# Supplementary Note: Sequential Replacements in an Antibody Fv Directed at a YmaF Family Protein

The target is a YmaF family protein from *Clostridium*.

Target sequence: MSRNCCCHRHKYSGYTTCNCGHAHKCKGKTTYAPYDPHHIHYCEAYTKKEDGHCHCYLIPTSEPIPAPCGGHYHYINGPVEFNDCHNHHFNDCTSVE

Starting antibody Fv, with heavy chain (H:) and light chain (L:) each numbered sequentially: VH: QVQLVQSGGGLVKPGGSLRLSCAASGFIFSRTTMSWIRQAPGKGLEWVSDILPEGNYREYADFVKGRLTISRDNVKNSMYLHMNSLRVEDTAVYYCARELMSFLVWGQGTLVTVSA VL: EIVMTQSPGTLSLSPGETATLSCRASQMVDDDDVAWYQQRRGQAPRLLIYGASNRDTDTPDRFRGSGSGTDFILTISRLEPEDFAVYYCQYRTARPITFGQGTKLEIK

Modelled complex:
């Protein structure tokens, strides 16, 4: 039985725009939000890695978009901070929930 | 760098009231879920409440029973815990926490002592 | 409701030894939602491990998180004096954030 009939989250997985010859993968789960007709989620990540790349983002989703077979999803459109001198942008859809 | 600066604790008699404050900086507060966690002396960590970025959706632990209310002011980048009808068993350090992905970043804690 | 059960309650060891701390979920959980915190006496908890196995930047590499599903382990190699503290596992759901009851790591 679902424990969160009032709140849910989505998954996302995609790549940023290509800038200076490369793109970065953005993958994760959104923040929780209620099943309000106008709800939004946030896609967030923060890394303190020593691998020479850090990407940080806190991108709001669109409002819910009905899926053809039931449930809903959201568009993601927003900037991704990248600390080796390039900016990226992430456009994708969440999973249907 | 994330900073969560707490204030507003103290000593209060049973049945009394307090307001705890948490001032946030170093992140986009208005897009972030915030939490209160408490810890009674010598005991473990206990979740108290969450508030979503919009401020209209809040959750509380069962023991709260309407006595504690979470709120946020996204203009002032601050979160509050309004405490009423306090009991001796509410004595604890109360932590403000920012949620990042599925983990917490903690404030320094503020002590609330409820004693006759 | 998911319950996180830590064992042992108290672990007595000497500096230089290896500590193994267990956290068991009452049902299958997503590893991405599991975290470990250290709390030294008189301090707020601090993050050690997120997503079951990823060290936070400030976490020494002698701390390792492992496990999946229902069984999660924190291993602390080459114990230092500052490692003697209380350790909590955490699971994040849509409902409340759930903590284990803690494991106290103390000097033998």
């Amino acid at each position: 039985m679902s424990r969160n009939c009032c709140c849910h989250r989505h998954k996302y997985s995609g790549y940023t725009t290509c800038n200076c010859g490369h793109a970065h993968k953005c993958k994760g789960k959104t923040t929780y939000a209620p099943y309000d007709p106008h709800h939004i989620h946030y896609c967030e990540a923060y890394t303190k890695k020593e691998d020479g790349h850090c990407h940080c983002y806190l991108i709001p989703t669109s409002e819910p978009i009905p899926a053809p077979c039931g449930g809903h999803y959201h568009y993601i459109n927003g900037p991704v901070e990248f600390n080796d001198c390039h900016n990226h942008h992430f456009n994708d859809c969440t999973s249907v929930e | 760098q994330v900073q969560l600066v707490q204030s507003g604790g103290g000593l209060v008699k049973p049945g009394g009231s307090l307001r705890l404050s948490c001032a946030a900086s170093g992140f986009i507060f208005s897009r972030t879920t915030m939490s209160w966690i408490r810890q009674a002396p010598g005991k473990g960590l206990e979740w108290v409440s969450d508030i979503l970025p919009e401020g209209n959706y809040r959750e509380y632990a069962d023991f709260v029973k309407g006595r504690l209310t979470i709120s946020r002011d996204n203009v002032k980048n601050s979160m509050y815990l309004h405490m009423n009808s306090l009991r001796v068993e509410d004595t604890a350090v109360y932590y403000c926490a920012r949620e990042l992905m599925s983990f917490l970043v903690w404030g320094q804690g503020t002590l609330v002592t409820v004693s006759a | 409701e998911i319950v996180m059960t830590q064992s042992p309650g108290t672990l007595s060891l000497s500096p230089g030894e290896t500590a193994t701390l267990s956290c068991r979920a009452s049902q299958m959980v997503d590893d991405d939602d599991v975290a470990w915190y250290q709390q030294r006496r008189g301090q707020a908890p601090r993050l050690l491990i997120y997503g079951a196995s990823n060290r936070d930047t400030d976490t020494p590499d002698r701390f390792r998180g492992s496990g999946s599903g229902t069984d999660f382990i924190l291993t602390i190699s080459r114990l230092e004096p500052e490692d003697f503290a209380v350790y909590y596992c955490q699971y994040r759901t849509a409902r409340p954030i759930t903590f284990g009851q803690g494991t106290k790591l103390e000097i033998k």

All structures and all effects described here are computational predictions judged at the binding interface; none has been measured.

## Trial 1: H:Arg31

The first trial places valine in place of H:Arg31, in CDR-H1. Looking at this replacement, the predicted binding verdict is unfavorable. In the parent, here the starting design, H:Arg31 lies against target Tyr42, Leu58 and Pro60, and its side chain hydrogen-bonds to the backbone of Leu58. Valine keeps contact with Tyr42 and Leu58 but loses Pro60 and the hydrogen bond. The pose also shifts: H:Arg98 gains a salt bridge with target Glu44, while H:Pro53 leaves Tyr42. A likely reason for the result is that valine is too small to cover the patch that arginine spans. The parent is unchanged.

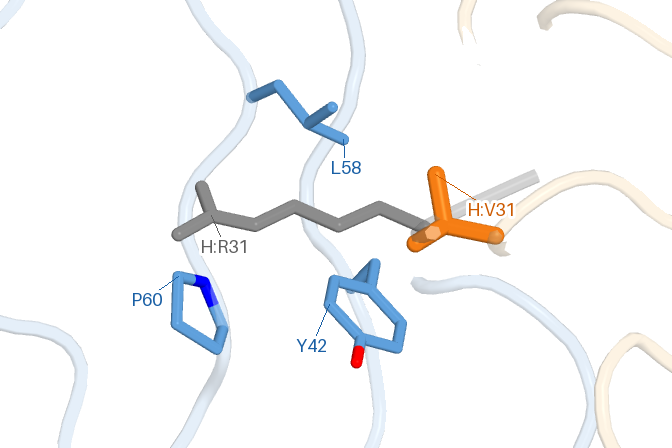
Valine in place of H:Arg31 (old side chain gray, new one orange), with target Tyr42, Leu58 and Pro60 in blue. Dashes in these pictures mark polar contacts in a single prediction; the text counts only contacts that most of the models share.

## Trial 2: H:Leu52

The replacement is phenylalanine in place of H:Leu52, in CDR-H2. Binding of the target by this binder is predicted to deteriorate. H:Leu52 makes only marginal contact with target Tyr32, Ala33 and Pro34 in the parent, whereas phenylalanine packs firmly against Cys7 and Tyr32. Elsewhere, H:Leu100 comes to rest on Glu44 and H:Ser102 forms a hydrogen bond with Arg9. The contacts therefore look richer, not poorer, and do not explain the result; the extra bulk of the ring may carry a cost that a contact list does not show. The starting design remains the parent.

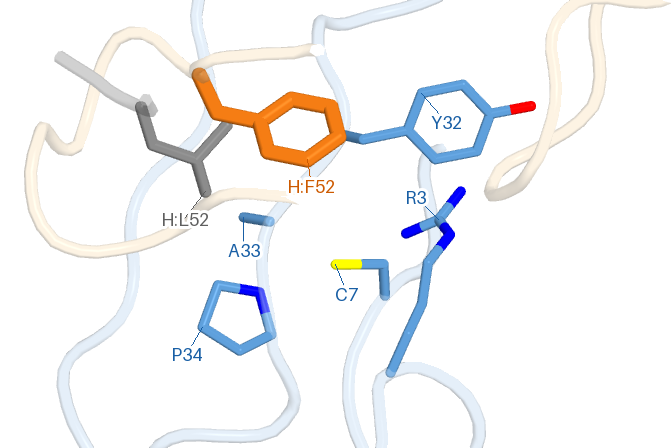
Phenylalanine in place of H:Leu52, shown with target Arg3, Cys7, Tyr32, Ala33 and Pro34.

## Trial 3: H:Arg31 and L:Ala94

Two replacements are made together: tryptophan in place of H:Arg31, and serine in place of L:Ala94 in CDR-L3. By the model's reckoning, the double variant is about as good a binder as the parent. Tryptophan stays on target Tyr42, Leu58 and Pro60 but gives up arginine's hydrogen bond to Leu58. L:Ala94 packs on Cys7 and Tyr32; serine keeps only Tyr32, adding a hydrogen bond to it through the binder's own backbone. The pose shifts, and H:Arg98 and H:Leu100 now meet Glu44 while H:Ser102 bonds to Arg9. Plausibly, the broad aromatic surface of tryptophan makes up for the lost polar contact. The pair is not carried forward.

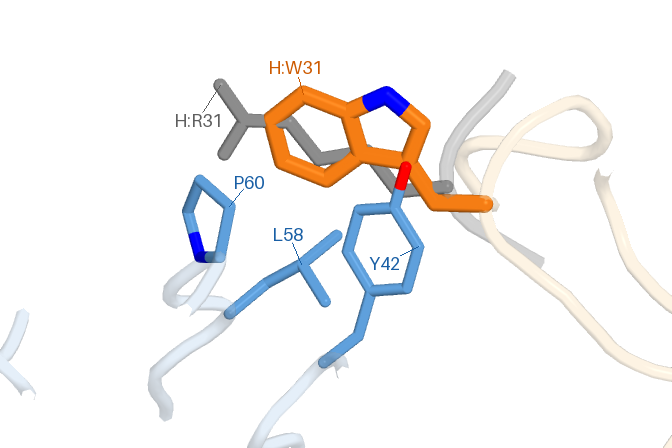
Tryptophan in place of H:Arg31, shown with target Tyr42, Leu58 and Pro60.

## Trial 4: H:Ile28, H:Arg31 and L:Ala94

Three replacements are applied to the starting design: lysine in place of H:Ile28 in CDR-H1, tryptophan in place of H:Arg31, and serine in place of L:Ala94. Looking at this combination, the predicted binding verdict is favorable. H:Ile28 only grazes target Leu58, while lysine packs on it. Tryptophan and serine make the same contacts as in Trial 3, and the gains at Glu44 and Arg9 recur; L:Thr57 loses its packing on Lys48. Since Trial 3 lacks only the lysine, the comparison points to H:Lys28 as the source of the gain, perhaps because its long side chain can extend along Leu58. This triple variant becomes the parent.

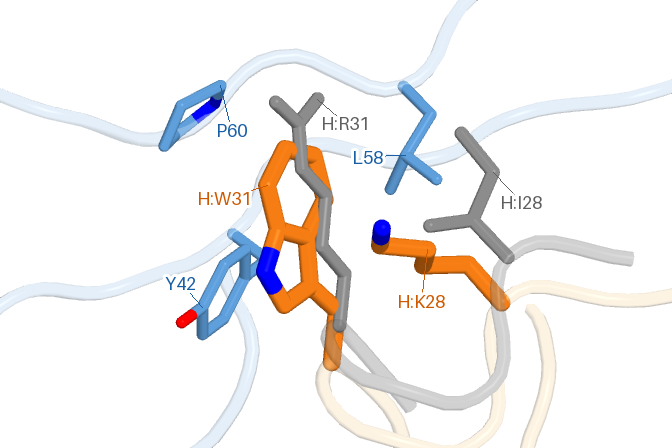
Tryptophan in place of H:Arg31 and lysine in place of H:Ile28, shown with target Tyr42, Leu58 and Pro60.

## Trial 5: H:Trp31, H:Phe103 and L:Ser94

This trial combines arginine in place of H:Trp31, histidine in place of H:Phe103 in CDR-H3, and proline in place of L:Ser94. Binding of the target by this binder is predicted to deteriorate. Arginine recovers the hydrogen bond to the backbone of target Leu58 but loses tryptophan's packing on Pro60. H:Phe103 has no steady target contact, and histidine merely brushes Tyr46. Proline still packs on Tyr32, without the backbone hydrogen bond that serine makes. The pose shifts, and H:Leu100 comes away from Glu44. The smaller nonpolar contact at position 31 may contribute, but the three effects cannot be separated. The parent stays as it was.

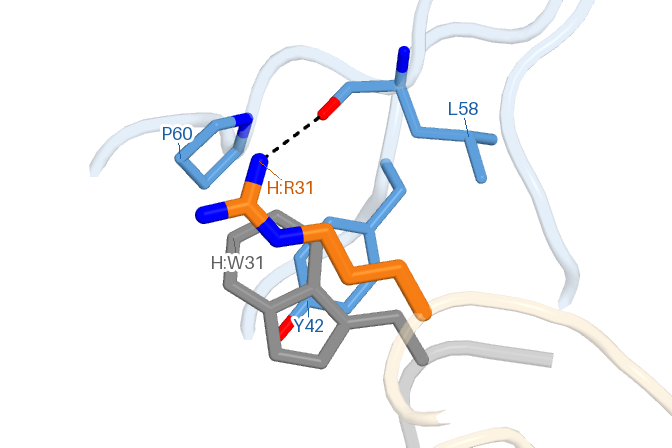
Arginine in place of H:Trp31, shown with target Tyr42, Leu58 and Pro60.

## Trial 6: H:Leu100, L:Arg55 and L:Pro96

The replacements are aspartate in place of H:Leu100 in CDR-H3, tryptophan in place of L:Arg55 in CDR-L2, and glycine in place of L:Pro96 in CDR-L3. By the model's reckoning, the triple variant is a far weaker binder than the parent. No reliable placement on the target emerges, so new contacts cannot be read. In the parent, H:Leu100 packs on target Glu44, while the two light-chain residues have no steady contact. Aspartate would bring a negative charge towards the negative Glu44, which may be part of the problem, though the other two replacements are not ruled out. The parent is retained.

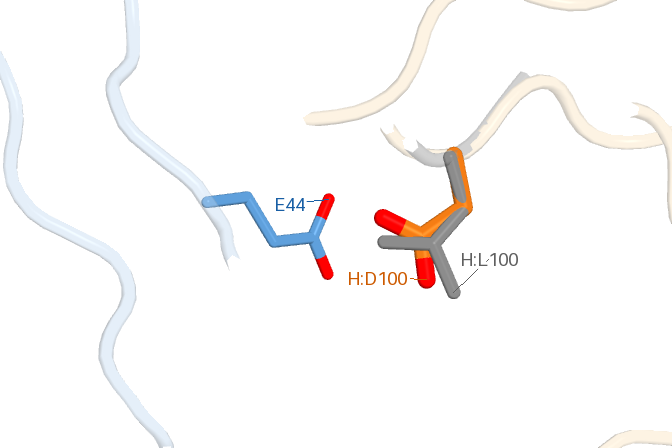
Aspartate in place of H:Leu100, with the variant laid onto the earlier design's pose and target Glu44 drawn.

## Trial 7: L:Asp32

A single replacement puts tyrosine in place of L:Asp32, in CDR-L1. Looking at this change, the predicted binding verdict is favorable. L:Asp32 only skims target Lys29. Tyrosine packs on Gly28 and Lys29, and its side chain hydrogen-bonds to the backbone of Lys29. The one listed loss is the packing of H:Tyr57 on Cys6. The probable reason is size: tyrosine offers a large surface as well as a polar group, where the shorter aspartate scarcely engages despite its charge being opposite to that of lysine. The tyrosine variant becomes the parent.

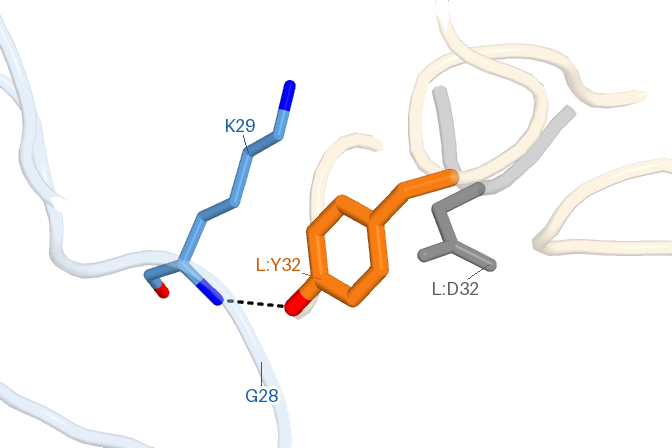
Tyrosine in place of L:Asp32, shown with target Gly28 and Lys29.

## Trial 8: H:Met101

Phenylalanine is introduced in place of H:Met101, in CDR-H3. Binding of the target by this binder is predicted to deteriorate badly. H:Met101 packs on target Ala45 alone, whereas phenylalanine reaches Glu44, Ala45 and Tyr46. At the same time, H:Leu52 loses Ala33 and L:Asp30 loses its salt bridge with Lys11. These distant losses seem modest beside so large a drop, and the local contacts increase, so the contact picture leaves the result largely unexplained. A rigid ring may fit less well here than flexible methionine. The parent is unchanged.

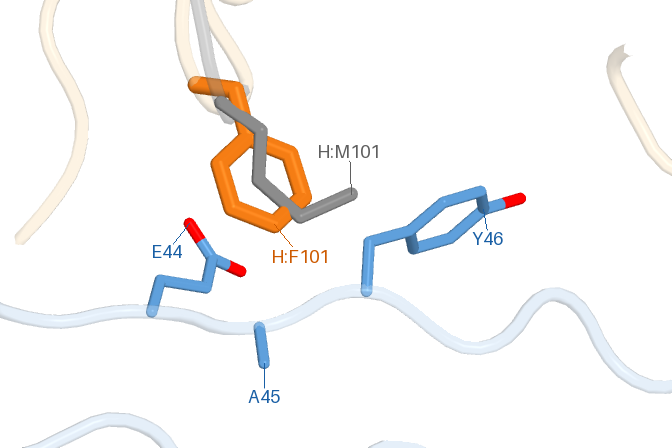
Phenylalanine in place of H:Met101, shown with target Glu44, Ala45 and Tyr46.

## Trial 9: H:Arg58 and L:Thr57

Histidine goes in place of H:Arg58 in CDR-H2, together with lysine in place of L:Thr57 in CDR-L2. By the model's reckoning, this variant is about as good a binder as the parent. H:Arg58 touches target Met1 and Asn4 only lightly, and histidine is just as loosely placed near Met1 and Ser2. L:Thr57 grazes Lys48; the new lysine has no steady contact, as might be expected between two positive charges. L:Asp30 also loses its salt bridge with Lys11. Both sites appear to lie at the margin of the interface, which would fit the small effect. The pair is not adopted.

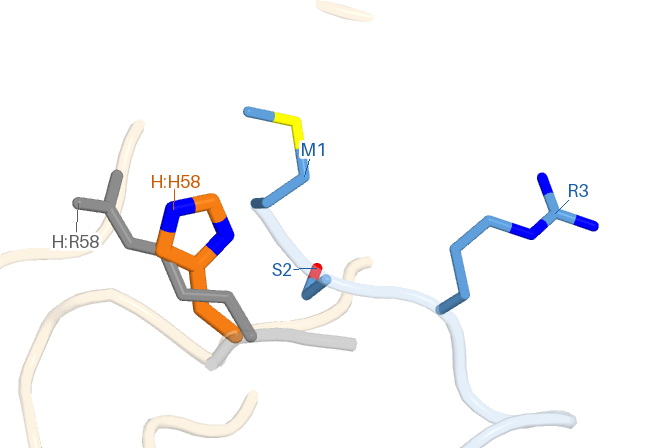
Histidine in place of H:Arg58, shown with target Met1, Ser2 and Arg3.

## Trial 10: L:Ser94

The replacement is glycine in place of L:Ser94, in CDR-L3. Looking at this change, the predicted binding verdict is neutral. L:Ser94 packs on target Cys7 and Tyr32 and makes a backbone hydrogen bond to Tyr32. Glycine, having no side chain, loses the packing but keeps the hydrogen bond, which probably helps to limit the damage. L:Arg95 gains contact with Cys7. Three contacts elsewhere disappear: H:Leu52 with Ala33, H:Ser102 with Arg9, and L:Asp30 with Lys11. Serine is kept in the parent.

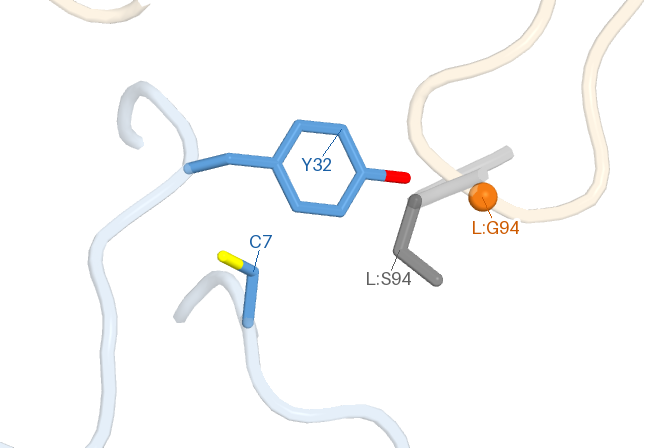
Glycine in place of L:Ser94, shown with target Cys7 and Tyr32.

## Trial 11: H:Glu59 and L:Pro96

Isoleucine in place of H:Glu59, in CDR-H2, is paired with alanine in place of L:Pro96, in CDR-L3. Binding of the target by this binder is predicted to improve. H:Glu59 lightly touches target Asn4, Cys5 and Cys7, and isoleucine touches only Cys7. Position L:96 has no steady target contact before or after. The visible gains are made by neighbors in CDR-H2: H:Pro53 packs on Thr31 and H:Asn56 on Pro34. The benefit may thus be indirect, through a better-seated loop, but the contacts do not show which replacement brings it about. The double variant becomes the parent.

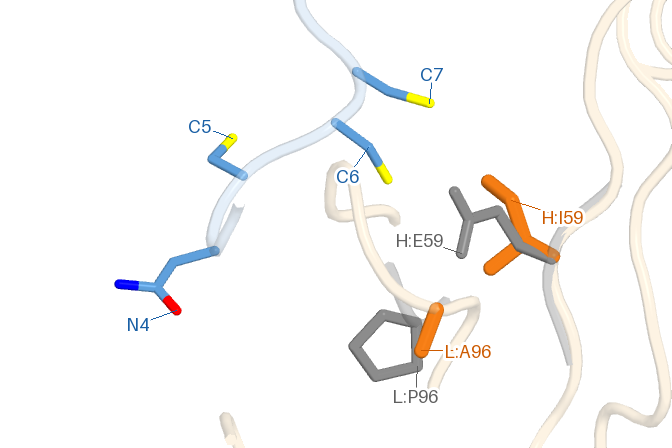
Isoleucine in place of H:Glu59 and alanine in place of L:Pro96, shown with target Asn4, Cys5, Cys6 and Cys7.

## Trial 12: H:Leu52

Tryptophan is tried in place of H:Leu52. By the model's reckoning, this variant is a far weaker binder than the parent. Leucine now packs on target Tyr32 and Ala33. Tryptophan packs on Cys7 and Tyr32 and hydrogen-bonds to the backbone of Tyr32, yet the pose shifts. H:Pro53 leaves Thr31, H:Asn56 leaves Pro34, and H:Glu54 loses its hydrogen bond with Tyr42. New links from H:Tyr57 to Asp36 and from L:Asp30 to Arg9 do not offset this. The much larger side chain probably displaces the rest of the loop. The parent is unchanged.

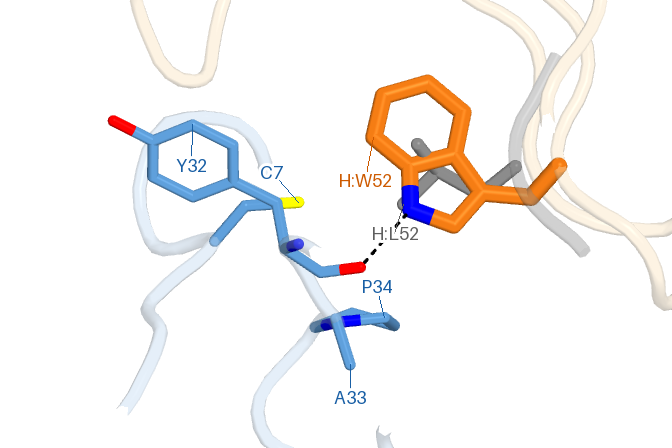
Tryptophan in place of H:Leu52, shown with target Cys7, Tyr32, Ala33 and Pro34.

## Trial 13: H:Arg98, H:Leu100 and L:Asp30

Three replacements are combined: isoleucine in place of H:Arg98 and lysine in place of H:Leu100, both in CDR-H3, and alanine in place of L:Asp30 in CDR-L1. Looking at this set, the predicted binding verdict is strongly unfavorable. The parent has a salt bridge from H:Arg98 to target Glu44, packing of H:Leu100 on the same glutamate, and salt bridges from L:Asp30 to Lys11 and Lys29. The variant settles into no trustworthy pose. Removing charged partners from both chains is a reasonable explanation, but the share of each replacement is unknown. The parent stands.

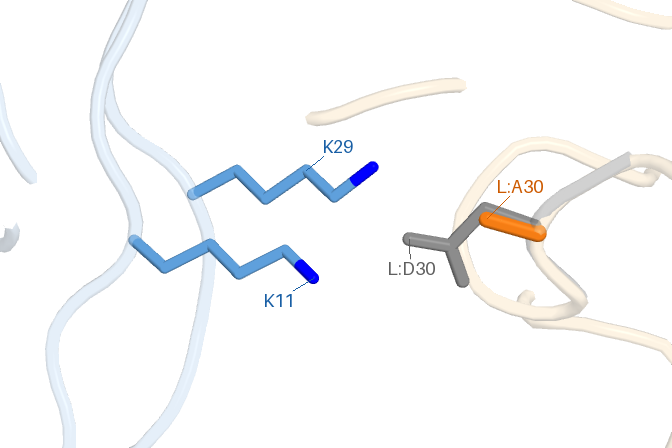
Alanine in place of L:Asp30, with the variant laid onto the earlier design's pose and target Lys11 and Lys29 drawn.

## Trial 14: H:Leu100, H:Ser102 and L:Tyr32

The trial joins tyrosine in place of H:Leu100, histidine in place of H:Ser102, and threonine in place of L:Tyr32. Binding of the target by this binder is predicted to deteriorate severely. Tyrosine at H:100 still packs on target Glu44. Histidine gives up serine's hydrogen bond with Arg9 and packs on Lys29 instead. Threonine hydrogen-bonds to Lys29 but loses tyrosine's packing on Gly28 and Lys29, as its small size would suggest. Contacts from H:Leu52, H:Pro53 and H:Asn56 to Tyr32, Thr31 and Pro34, respectively, also vanish. No single replacement can be blamed, and none is kept.

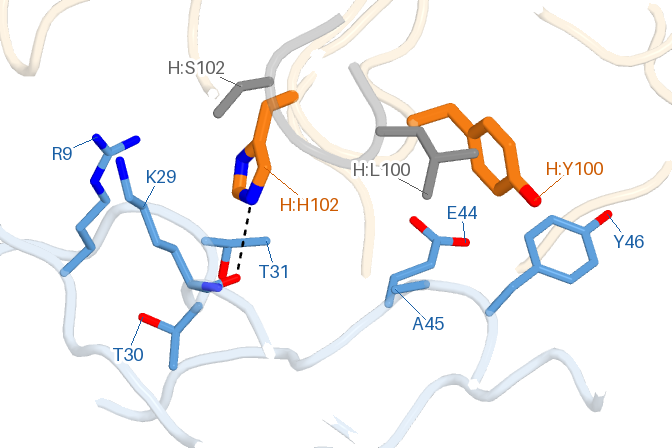
Tyrosine in place of H:Leu100 and histidine in place of H:Ser102, shown with target Arg9, Lys29, Thr30, Thr31, Glu44, Ala45 and Tyr46.

## Trial 15: H:Trp31, H:Leu100 and L:Tyr32

Here tyrosine stands in place of H:Trp31, phenylalanine in place of H:Leu100, and aspartate in place of L:Tyr32. By the model's reckoning, the triple variant is a far weaker binder than the parent. Tyrosine at H:31 still meets target Tyr42, Leu58 and Pro60, and phenylalanine extends from Glu44 to Ala45 and Tyr46. Aspartate, however, only skims Lys29, and CDR-H2 loses contacts with Thr31, Tyr32 and Ala33. Loss of the large aromatic residue at L:32 is a plausible contributor, consistent with Trial 7, but the effects remain entangled. The parent is retained.

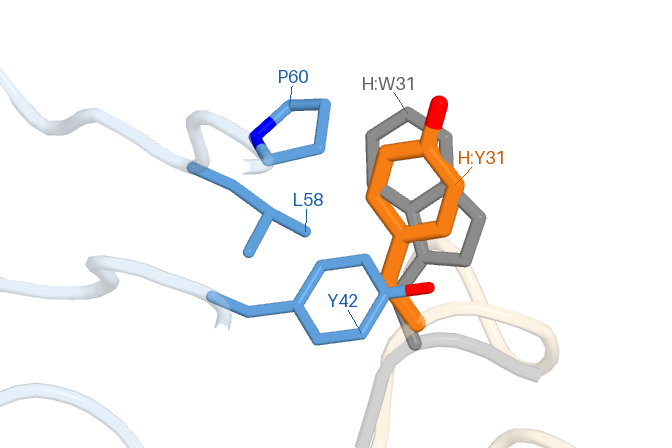
Tyrosine in place of H:Trp31, shown with target Tyr42, Leu58 and Pro60.

## Trial 16: H:Met101 and L:Tyr32

Phenylalanine in place of H:Met101 is combined with aspartate in place of L:Tyr32. Looking at this pair, the predicted binding verdict is strongly unfavorable. H:Met101 packs on target Ala45; phenylalanine now only brushes Arg9, Lys29 and Glu44. Aspartate has no steady contact, so tyrosine's packing and hydrogen bond at Gly28 and Lys29 are gone. H:Leu52 and H:Asn56 also lose Ala33 and Pro34. The smaller aspartate probably leaves the Lys29 region uncovered, though the pair cannot be divided. The parent is not replaced.

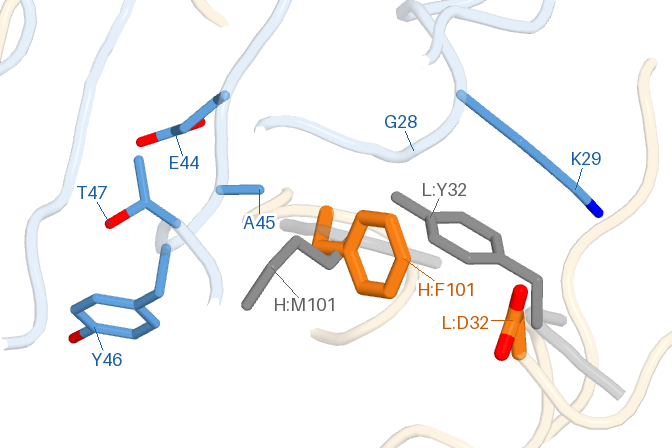
Phenylalanine in place of H:Met101 and aspartate in place of L:Tyr32, shown with target Gly28, Lys29, Glu44, Ala45, Tyr46 and Thr47.

## Overall best design

The best design is the one from Trial 11, predicted to bind far better than the starting Fv, with moderate confidence in its interface. It carries H:Lys28, H:Trp31, H:Ile59, L:Tyr32, L:Ser94 and L:Ala96.

Final design: VH: QVQLVQSGGGLVKPGGSLRLSCAASGFKFSWTTMSWIRQAPGKGLEWVSDILPEGNYRIYADFVKGRLTISRDNVKNSMYLHMNSLRVEDTAVYYCARELMSFLVWGQGTLVTVSA VL: EIVMTQSPGTLSLSPGETATLSCRASQMVDDYDVAWYQQRRGQAPRLLIYGASNRDTDTPDRFRGSGSGTDFILTISRLEPEDFAVYYCQYRTSRAITFGQGTKLEIK

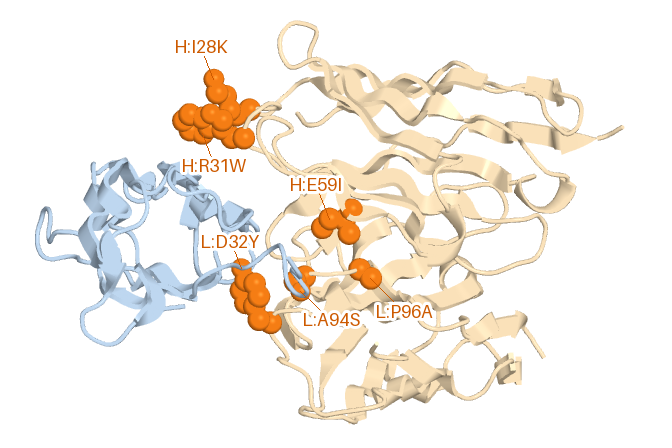
The whole final complex, with the target pale blue, the binder pale orange, and side chains that differ from the start as orange spheres.

## What this target wants from a binder

The predictions favor a broad nonpolar contact from CDR-H1 on target Tyr42, Leu58 and Pro60. Tryptophan at H:31 with lysine at H:28 serves best; valine at H:31 appears too small.

In CDR-H2, they favor leucine at H:52, resting on Tyr32 and Ala33. Both larger aromatic residues tried there fare worse despite added contacts, so bulk is best avoided.

In CDR-H3, they favor keeping H:Arg98 opposite Glu44, H:Leu100 on that same residue, and H:Met101 on Ala45. Phenylalanine at H:101 fares far worse even alone. The evidence for H:98, H:100 and H:Ser102 comes only from combined replacements and is weaker.

In the light chain, they favor a large side chain with a polar group at L:32: tyrosine covers Gly28 and Lys29, where aspartate hardly engages. Acidic residues at L:30 and L:33 suit the basic Arg9, Lys11 and Lys29, although L:33 is never varied and L:30 only in combination. At L:94, serine and glycine are predicted to perform about equally, and both keep the backbone hydrogen bond to Tyr32.

The wider lesson is that more contacts at one position do not guarantee stronger predicted binding: a replacement also has to leave its neighbors in place.